Side-chain swaps in a nanobody against a BTB domain-containing protein

The target is a BTB domain-containing protein from Diversisporales fungi, possibly just one domain of it. The site is mostly helical, with aromatic, aliphatic and charged side chains.

Target sequence: MSSRNNRYFSDSDDSLSDSSESNNSFDRAFTYFNSIPSTYAIRTLHDMGDQYYQDRRTAYAELQIEGLYDNSGKLQSFYVHREYLVSQSEYFNKIFNDVGSENSLIKISIPSPDTFEPLLEYLYTGNGDKWYDSLSVDNYTGAYENIVFFGLGKDVMNIWMDFYNSTVDSVNSNA

Starting nanobody: EVQLVESGGGLVQAGGSLRLSCVASGITYLILYMAWYRQPPGNERDWVATIRLFSTDYADSVKGRFTVSRDNAKNTLYLQMNSLEPEDTATYYCWDRFDDIWGQGTLVTVSS

Predicted starting complex, target first:
């Protein structure tokens, strides 16, 4: 595997800035994941998400995040499913279209490792209240950067904005 | 429904300056992720600059000459273009990532 760091985590990552390829060459579509499979399809995935979240036996791939370690000091493993990630993340859509086999080990570097796990769980369960509750004044900027890095959709960003408006902006703008 | 309208294009001599504006209607709060692109005559659309909530980024060809900024109270994205060169001649477009919409474009012509 070539260097994981250059293709997958840069702010200059062209996956969405190259929407000129996808959108200027194509009919103007929503971002891939704002125009994702029908609301019904995503809701159906989320309804099953608790069953599959971190289920090693059904997982398509093993994902490790630089800087995120388990209790034994090893990189923490996340057991992930193509359907949940490809449908909701431009970043994972690109990666998993390039990976042809099951049981791949994928190691990546991301802007905010410490906010990754709640975000991954949201992609499975659609539990917006739990995702919202994971946000704090100390981590919300990192969470935003991960949303951008993974090329996530408007639903995730709207929850982040609800947190910002109620907790950050109300404190800053209540003069 | 969000709509983007660019303005500020025109004819300018090389070395001159222009400021482009992109007004977003239907957005009621934060400009989260927007970008400027340009399409030179007869060529593909090229990325120029991106503004995110906490950062900006620029194509190498415009670094140091162009500055992207925003005024959230006016739902407006700006592109300040200084030291313009004939190769900057293009139709300039703004783009909003999360609604995936484009403006109609504004033409900039830099004469030598």
């Amino acid at each position: 595997m070539s260097s994981r760091n250059n293709r997958y985590f840069s702010d200059s990552d062209d996956s969405l800035s190259d929407s000129s390829e996808s959108n200027n060459s194509f009919d103007r579509a929503f971002t891939y994941f704002n125009s994702i499979p029908s609301t019904y399809a995503i809701r159906t995935l989320h309804d099953m998400g608790d069953q599959y979240y971190q289920d090693r036996r059904t997982a398509y791939a093993e994902l490790q995040i630089e800087g995120l370690y388990d209790n034994s000091g090893k990189l923490q493993s996340f057991y992930v499913h193509r359907e949940y990630l490809v449908s909701q993340s431009e970043y994972f859509n690109k990666i998993f279209n390039d990976v042809g086999s099951e049981n791949s080990l994928i190691k990546i570097s991301i802007p905010s490792p410490d906010t990754f796990e709640p975000l991954l769980e949201y992609l499975y369960t659609g539990n917006g209240d739990k995702w919202y509750d994971s946000l704090s004044v100390d981590n919300y900027t990192g969470a935003y950067e991960n949303i951008v890095f993974f090329g996530l959709g408007k639903d995730v960003m709207n929850i982040w904005m609800d947190f910002y408006n109620s907790t950050v902006d109300s404190v800053n703008s209540n003069a | 429904e969000v709509q983007l309208v660019e303005s500020g294009g025109g004819l300018v001599q090389a070395g001159g300056s222009l400021r482009l504006s992109c007004v977003a209607s239907g957005i009621t709060y934060l400009i989260l992720y927007m970008a400027w692109y340009r399409q030179p005559p007869g060529n593909e659309r090229d990325w120029v600059a991106t503004i995110r909530l906490f950062s900006t980024d620029y194509a190498d060809s415009v670094k140091g000459r162009f500055t992207v900024s925003r005024d959230n109270a006016k739902n407006t994205l700006y592109l300040q273009m200084n030291s313009l060169e004939p190769e900057d001649t293009a139709t300039y477009y703004c783009w909003d990532r999360f609604d995936d919409i484009w403006g109609q474009g504004t033409l900039v012509t830099v004469s030598s």

All structures and effects on binding here are a prediction model's presumably sensible guesses, not measurements. Numbering is sequential along each chain and follows no antibody scheme. Swapped residues belong to the binder, and the residues they touch to the target. Each variant is made from and compared with the working design, the best so far.

1. Q: Leu30 in CDR1 rests against Met161 and Tyr164, while Ser55 and Asp100 make no steady contact. What follows from Leu30 to Pro, Ser55 to Thr and Asp100 to Gly? A: Predicted affinity is lower, and the binder cannot be placed reliably. Proline and glycine may disturb the loops' shapes.

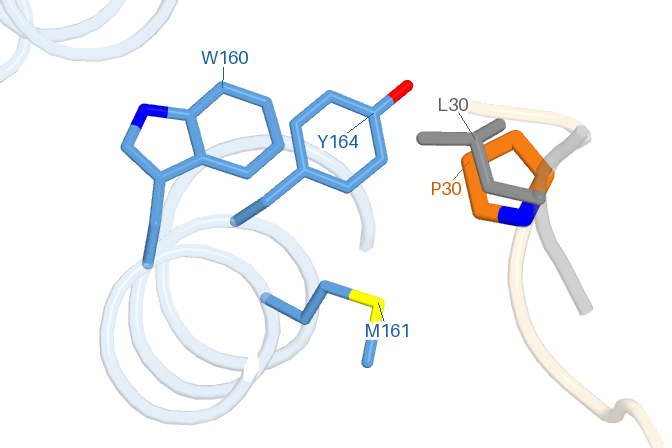
Leu30 to Pro, with the old side chain gray, the new one orange, and target Trp160, Met161 and Tyr164 blue. These views use one predicted model apiece and draw its polar contacts as dashes; the text counts only contacts that most of the models share.

2. Q: Leu32 touches Met157, Trp160 and Met161, and its backbone hydrogen-bonds to Tyr144. What about Leu32 to Val, with the noncontacting Ser55 to Glu? A: Predicted affinity increases, and both swaps are kept. In a shifted pose, Val32 retains the hydrogen bond and both methionines, while Glu55 finds no steady partner. The smaller valine may seat the loop better, though neither swap is tested alone.

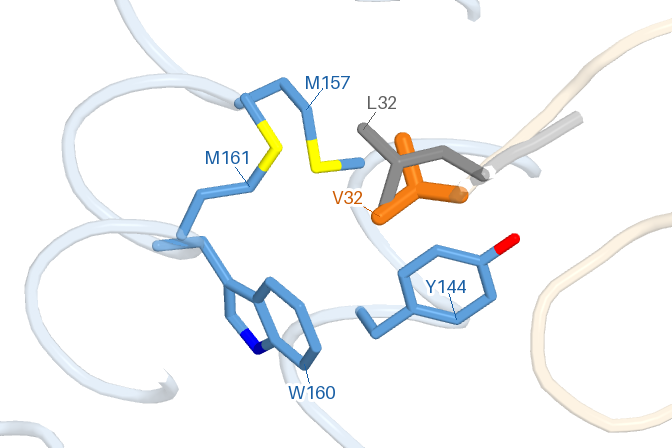
Leu32 to Val beside target Tyr144, Met157, Trp160 and Met161.

3. Q: Val32 meets both methionines; Leu53 in CDR2 touches Trp160 and Tyr144, hydrogen-bonding to the latter through its backbone; Ile31 has no steady partner. How do Ile31 to Leu, Val32 to Leu and Leu53 to Phe fare? A: Predicted affinity decreases sharply, leaving no dependable pose. Enlarging two side chains near Tyr144 at once may crowd them.

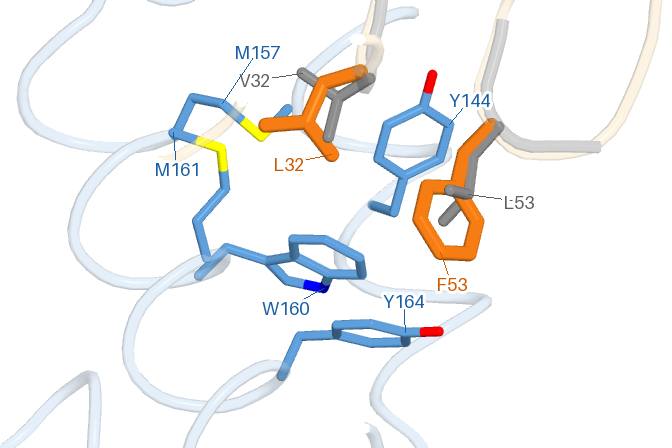
Val32 to Leu and Leu53 to Phe, overlaid on the earlier pose near target Tyr144 and Trp160.

4. Q: Leu30 touches Tyr164, Arg52 grazes Tyr144 and Val148, and Arg97 in CDR3 forms a salt bridge with Glu90. What do Leu30 to Asp, Arg52 to Met and Arg97 to Tyr do? A: Predicted affinity is much lower, and placement is uncertain. Charging a hydrophobic contact and removing a salt bridge could both contribute.

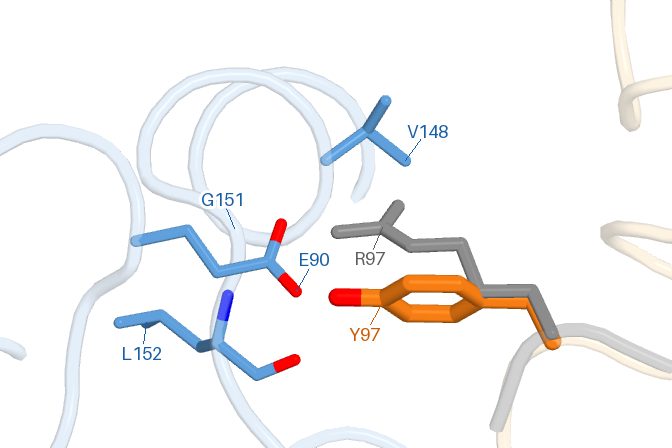
Arg97 to Tyr, overlaid on the earlier pose near target Glu90.

5. Q: Arg52 and Leu53 both border Tyr144. What comes of Arg52 to Pro and Leu53 to Val? A: Predicted affinity decreases greatly, with no clear pose. Proline and branched valine may distort the backbone that bonds to Tyr144.

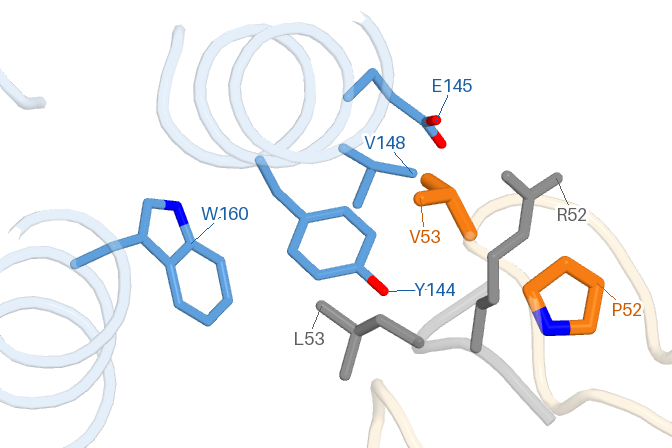
Arg52 to Pro and Leu53 to Val, overlaid on the earlier pose near target Tyr144.

6. Q: Thr28 brushes Asn165, and Val32 sits against Met157 and Met161. What about Thr28 to Asn and Val32 to Trp? A: Predicted affinity is far lower, and the pose is unresolved. Tryptophan is probably too large for valine's space.

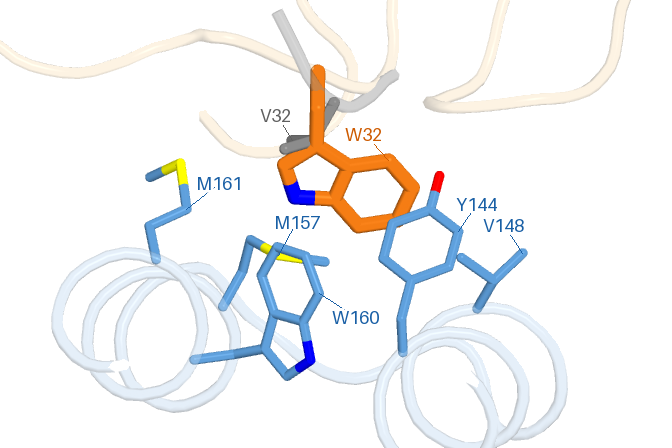
Val32 to Trp, overlaid on the earlier pose near target Met157 and Met161.

7. Q: Leu30 contacts Tyr164, Leu53 contacts Tyr144 and Trp160, and Phe54 contacts Thr141 and Tyr144. How do Leu30 to Tyr, Leu53 to Tyr and Phe54 to Lys fare? A: Predicted affinity decreases steeply, without a trustworthy pose. Hydroxyls and a charge may suit this hydrophobic surface poorly.

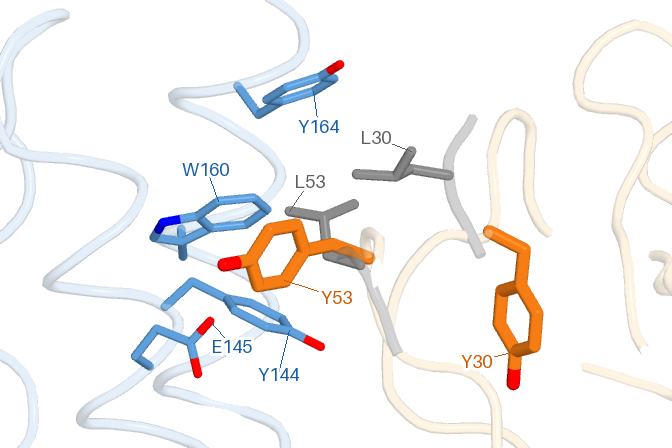
Leu30 and Leu53 to Tyr, overlaid on the earlier pose near target Tyr144 and Tyr164.

8. Q: Phe98 lies against Ile147, Gly153, Lys154 and Met157, Val32 meets the methionines, and Arg97 pairs with Glu90. What follows from Val32 to Tyr, Arg97 to His and Phe98 to Glu? A: Predicted affinity is much lower, with placement in doubt. Crowding, weaker charge pairing and lost aromatic packing are all plausible causes.

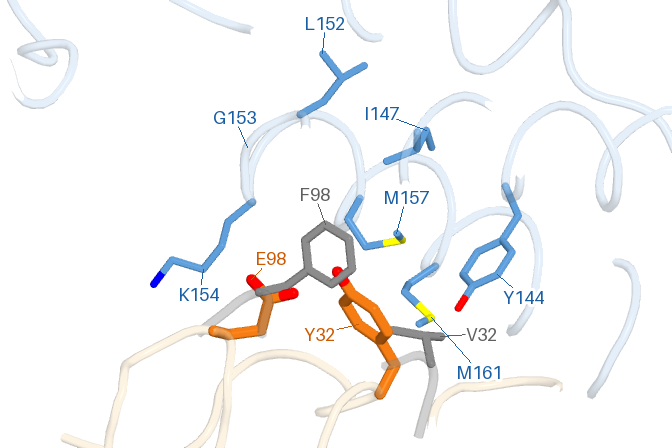
Val32 to Tyr and Phe98 to Glu near target Ile147, Lys154 and Met157.

9. Q: Leu53 touches Tyr144 and Trp160, Phe98 covers the patch around Gly153, and Asp99 forms a salt bridge with Lys154. What about Leu53 to Phe, Phe98 to Tyr and Asp99 to Glu? A: Predicted affinity is much higher, and all three enter the working design. Phe53 keeps leucine's contacts and adds Tyr164, Tyr98 loses only Ile147, and Glu99 keeps the bridge. Binder Arg52 gains packing against Tyr144, and binder Phe54 against Trp160. A fuller aromatic cluster may explain the gain, though no swap is isolated. Phe53 perhaps fits better beside Val32 than beside variant 3's leucine.

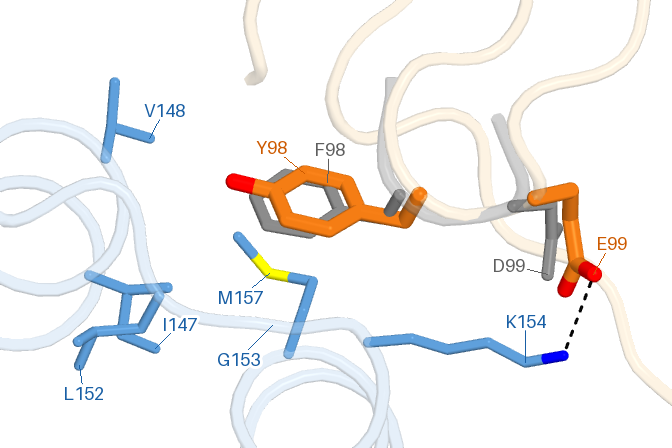
Phe98 to Tyr and Asp99 to Glu near target Gly153, Lys154 and Met157.

10. Q: Arg52 leans on Tyr144 and Val148, while Ile31 and Asp100 lack steady partners. What do Ile31 to Leu, Arg52 to Gly and Asp100 to Pro do? A: Predicted affinity is about unchanged, so the working design stays. The pose shifts: Gly52 only skims Tyr144, binder Val32 loses its hydrogen bond, and binder Glu99 loses packing against Lys154. New contacts, from binder Phe53 to Met161 and binder Glu55 to Tyr144, may compensate.

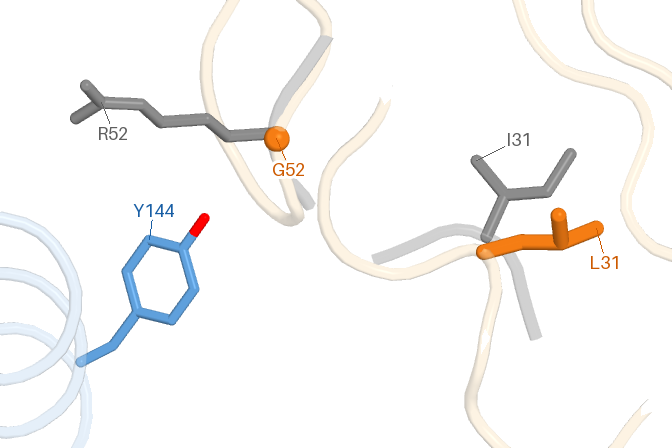
Arg52 to Gly and Ile31 to Leu near target Tyr144, with the old binder overlaid on the new pose.

11. Q: Leu30 touches Met161 and Tyr164, Arg52 touches Tyr144 and Val148, and Tyr98 touches Gly153, Lys154 and Met157. How do Leu30 to Met, Arg52 to Lys and Tyr98 to Arg fare? A: Predicted affinity decreases greatly. The binder moves elsewhere, with Met30 against Met48 and Arg98 paired with Asp55 but near the like-charged Arg57. Losing the ring at 98 may undermine the original pose.

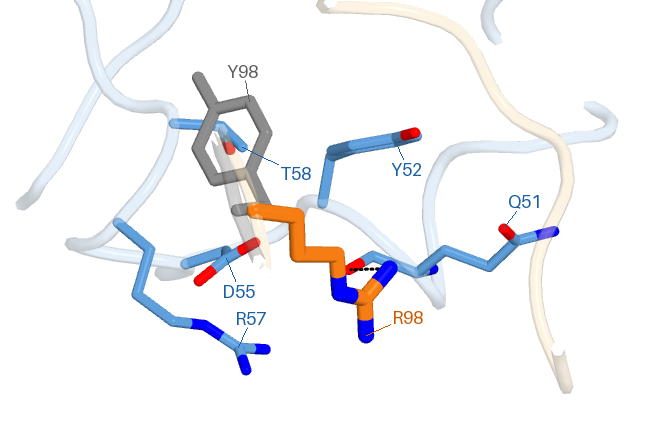
Tyr98 to Arg near target Asp55 and Arg57, with the old binder overlaid on the new pose.

12. Q: Leu30, Val32 and Phe53 together cover Tyr144, Met157, Trp160, Met161 and Tyr164. What comes of Leu30 to Arg, Val32 to Ile and Phe53 to Tyr? A: Predicted affinity is far lower, and no convincing pose emerges. This patch may have little room for added bulk or polarity.

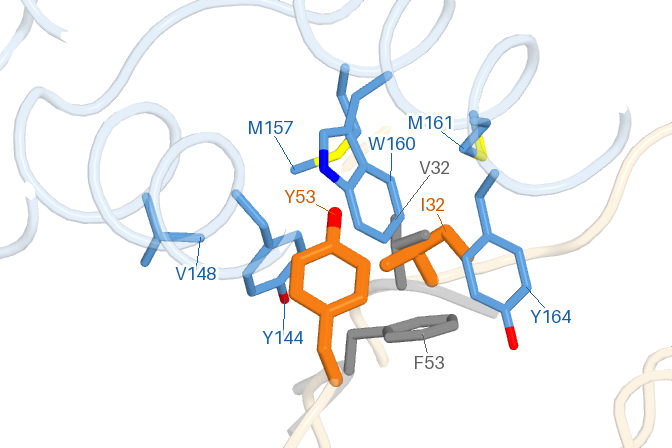
Phe53 to Tyr and Val32 to Ile, overlaid on the earlier pose near target Tyr144 and Trp160.

13. Q: Neither Ile31 nor Asp57 steadily touches the target. What about Ile31 to Leu and Asp57 to Glu? A: Predicted affinity decreases sharply. Neither new residue makes steady contact, and binder Arg52 loses its packing against Tyr144. The contacts do not explain so large an effect.

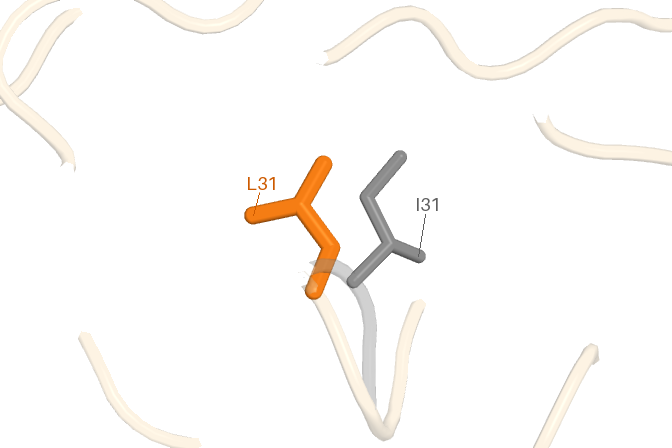
Ile31 to Leu, with the old binder overlaid on the new pose and no target residue near enough to draw.

14. Q: Leu30 meets Met161 and Tyr164, while Phe54 spans Tyr140, Thr141, Tyr144 and Trp160. What follows from Leu30 to Tyr and Phe54 to Met? A: Predicted affinity is much lower. Tyr30 merely grazes Met161, and Met54 hardly reaches Thr141. The lost packing probably outweighs binder Phe53's new contact with Tyr140.

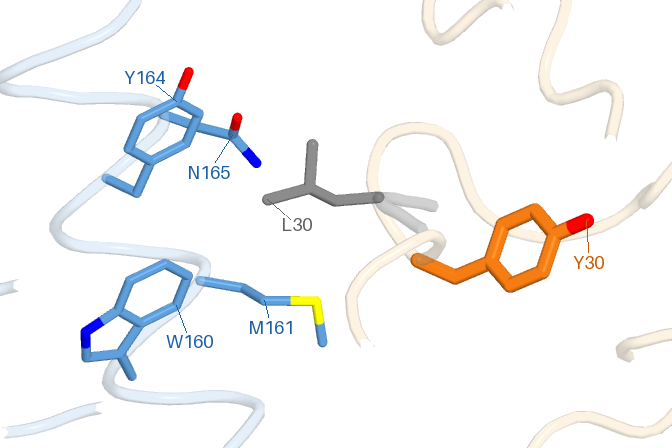
Leu30 to Tyr beside target Met161 and Tyr164.

15. Q: Thr28 has no steady partner, and Phe53 nestles among Tyr144, Trp160 and Tyr164. What do Thr28 to Gly and Phe53 to Ser do? A: Predicted affinity decreases steeply, and the pose becomes uncertain. Small, polar serine probably leaves the aromatic cluster unfilled.

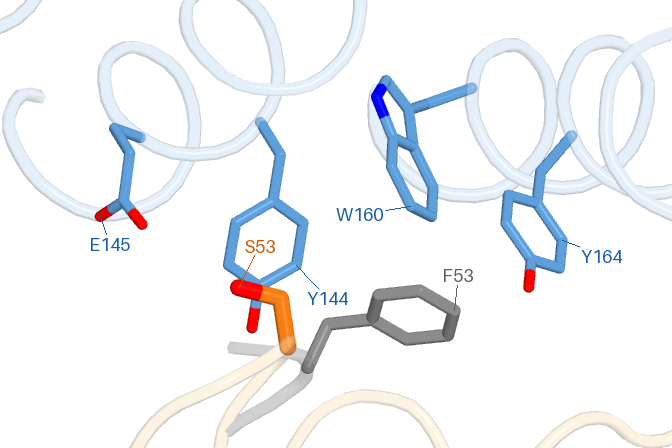
Phe53 to Ser, overlaid on the earlier pose near target Tyr144, Trp160 and Tyr164.

16. Q: Tyr33 and Arg52 both touch Val148, and Arg52 also meets Tyr144. How do Tyr33 to Met and Arg52 to Leu fare? A: Predicted affinity is far lower, without reliable placement. Since variant 10 tolerates losing Arg52, the missing ring at 33 is suspect, though leucine may also fit badly.

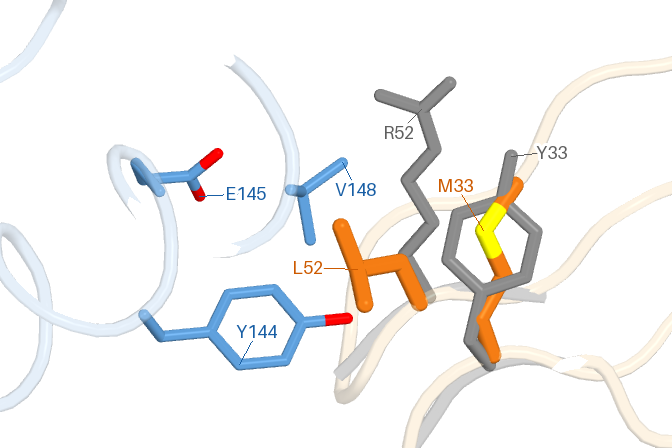
Tyr33 to Met and Arg52 to Leu, overlaid on the earlier pose near target Tyr144 and Val148.

17. Q: Asp57 and Asp100 make no lasting contact. What about Asp57 to Glu and Asp100 to Pro? A: Predicted affinity holds roughly level, and neither swap is kept. Both positions still lack steady partners. As the pose shifts, binder Tyr29 gains packing against Met161 and binder Glu99 loses packing against Lys154, perhaps an even trade.

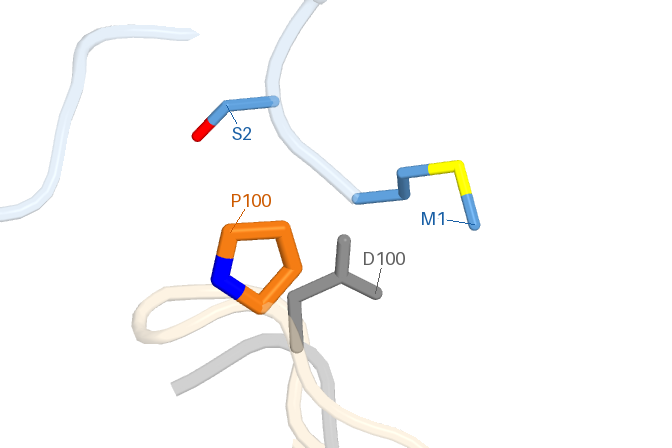
Asp100 to Pro with target Met1 and Ser2.

18. Q: Leu30 touches Met161 and Tyr164, and Arg97 pairs with Glu90. What comes of Leu30 to Ile and Arg97 to Tyr? A: Predicted affinity decreases. Ile30 keeps Met161 but trades Tyr164 for Asn165, and Tyr97 replaces the salt bridge with a hydrogen bond. Either exchange could be responsible.

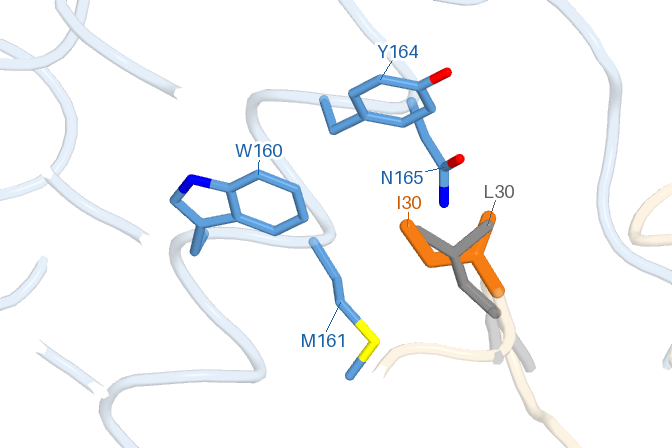
Leu30 to Ile beside target Met161, Tyr164 and Asn165.

The best design overall is variant 9, carrying Leu32 to Val, Leu53 to Phe, Ser55 to Glu, Phe98 to Tyr and Asp99 to Glu. Its predicted affinity is much higher than the starting nanobody's, and its interface is modelled with confidence.

Final sequence: EVQLVESGGGLVQAGGSLRLSCVASGITYLIVYMAWYRQPPGNERDWVATIRFFETDYADSVKGRFTVSRDNAKNTLYLQMNSLEPEDTATYYCWDRYEDIWGQGTLVTVSS

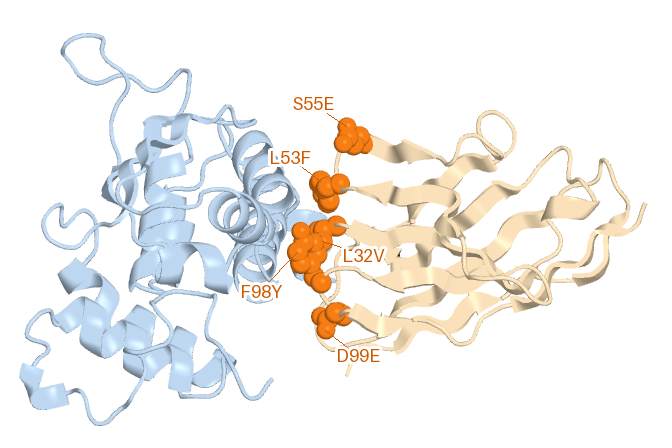
The final complex, with the target pale blue, the binder pale orange and side chains that differ from the start as orange spheres.

The predictions favor a closely fitted hydrophobic center. Binder Phe53 and Phe54 supply nonpolar rings around target Tyr144 and Trp160, and the binder backbone at 32 and 53 hydrogen-bonds to Tyr144. In CDR1, compact Val32 suits target Met157 and Met161, Leu30 reaches target Tyr164, and Tyr33 covers target Val148. In CDR3, the predictions favor a ring at 98, flanked by a positive residue at 97 for target Glu90 and a negative one at 99 for target Lys154. Binder Glu55 sits near the like-charged target Glu145, so its value is uncertain.

They disfavor bulky rings at 32, small or polar replacements at 53, losing the ring at 33 or 54, and charges at 30, 54 or 98. Every variant combines swaps, so these preferences for individual positions remain inferences.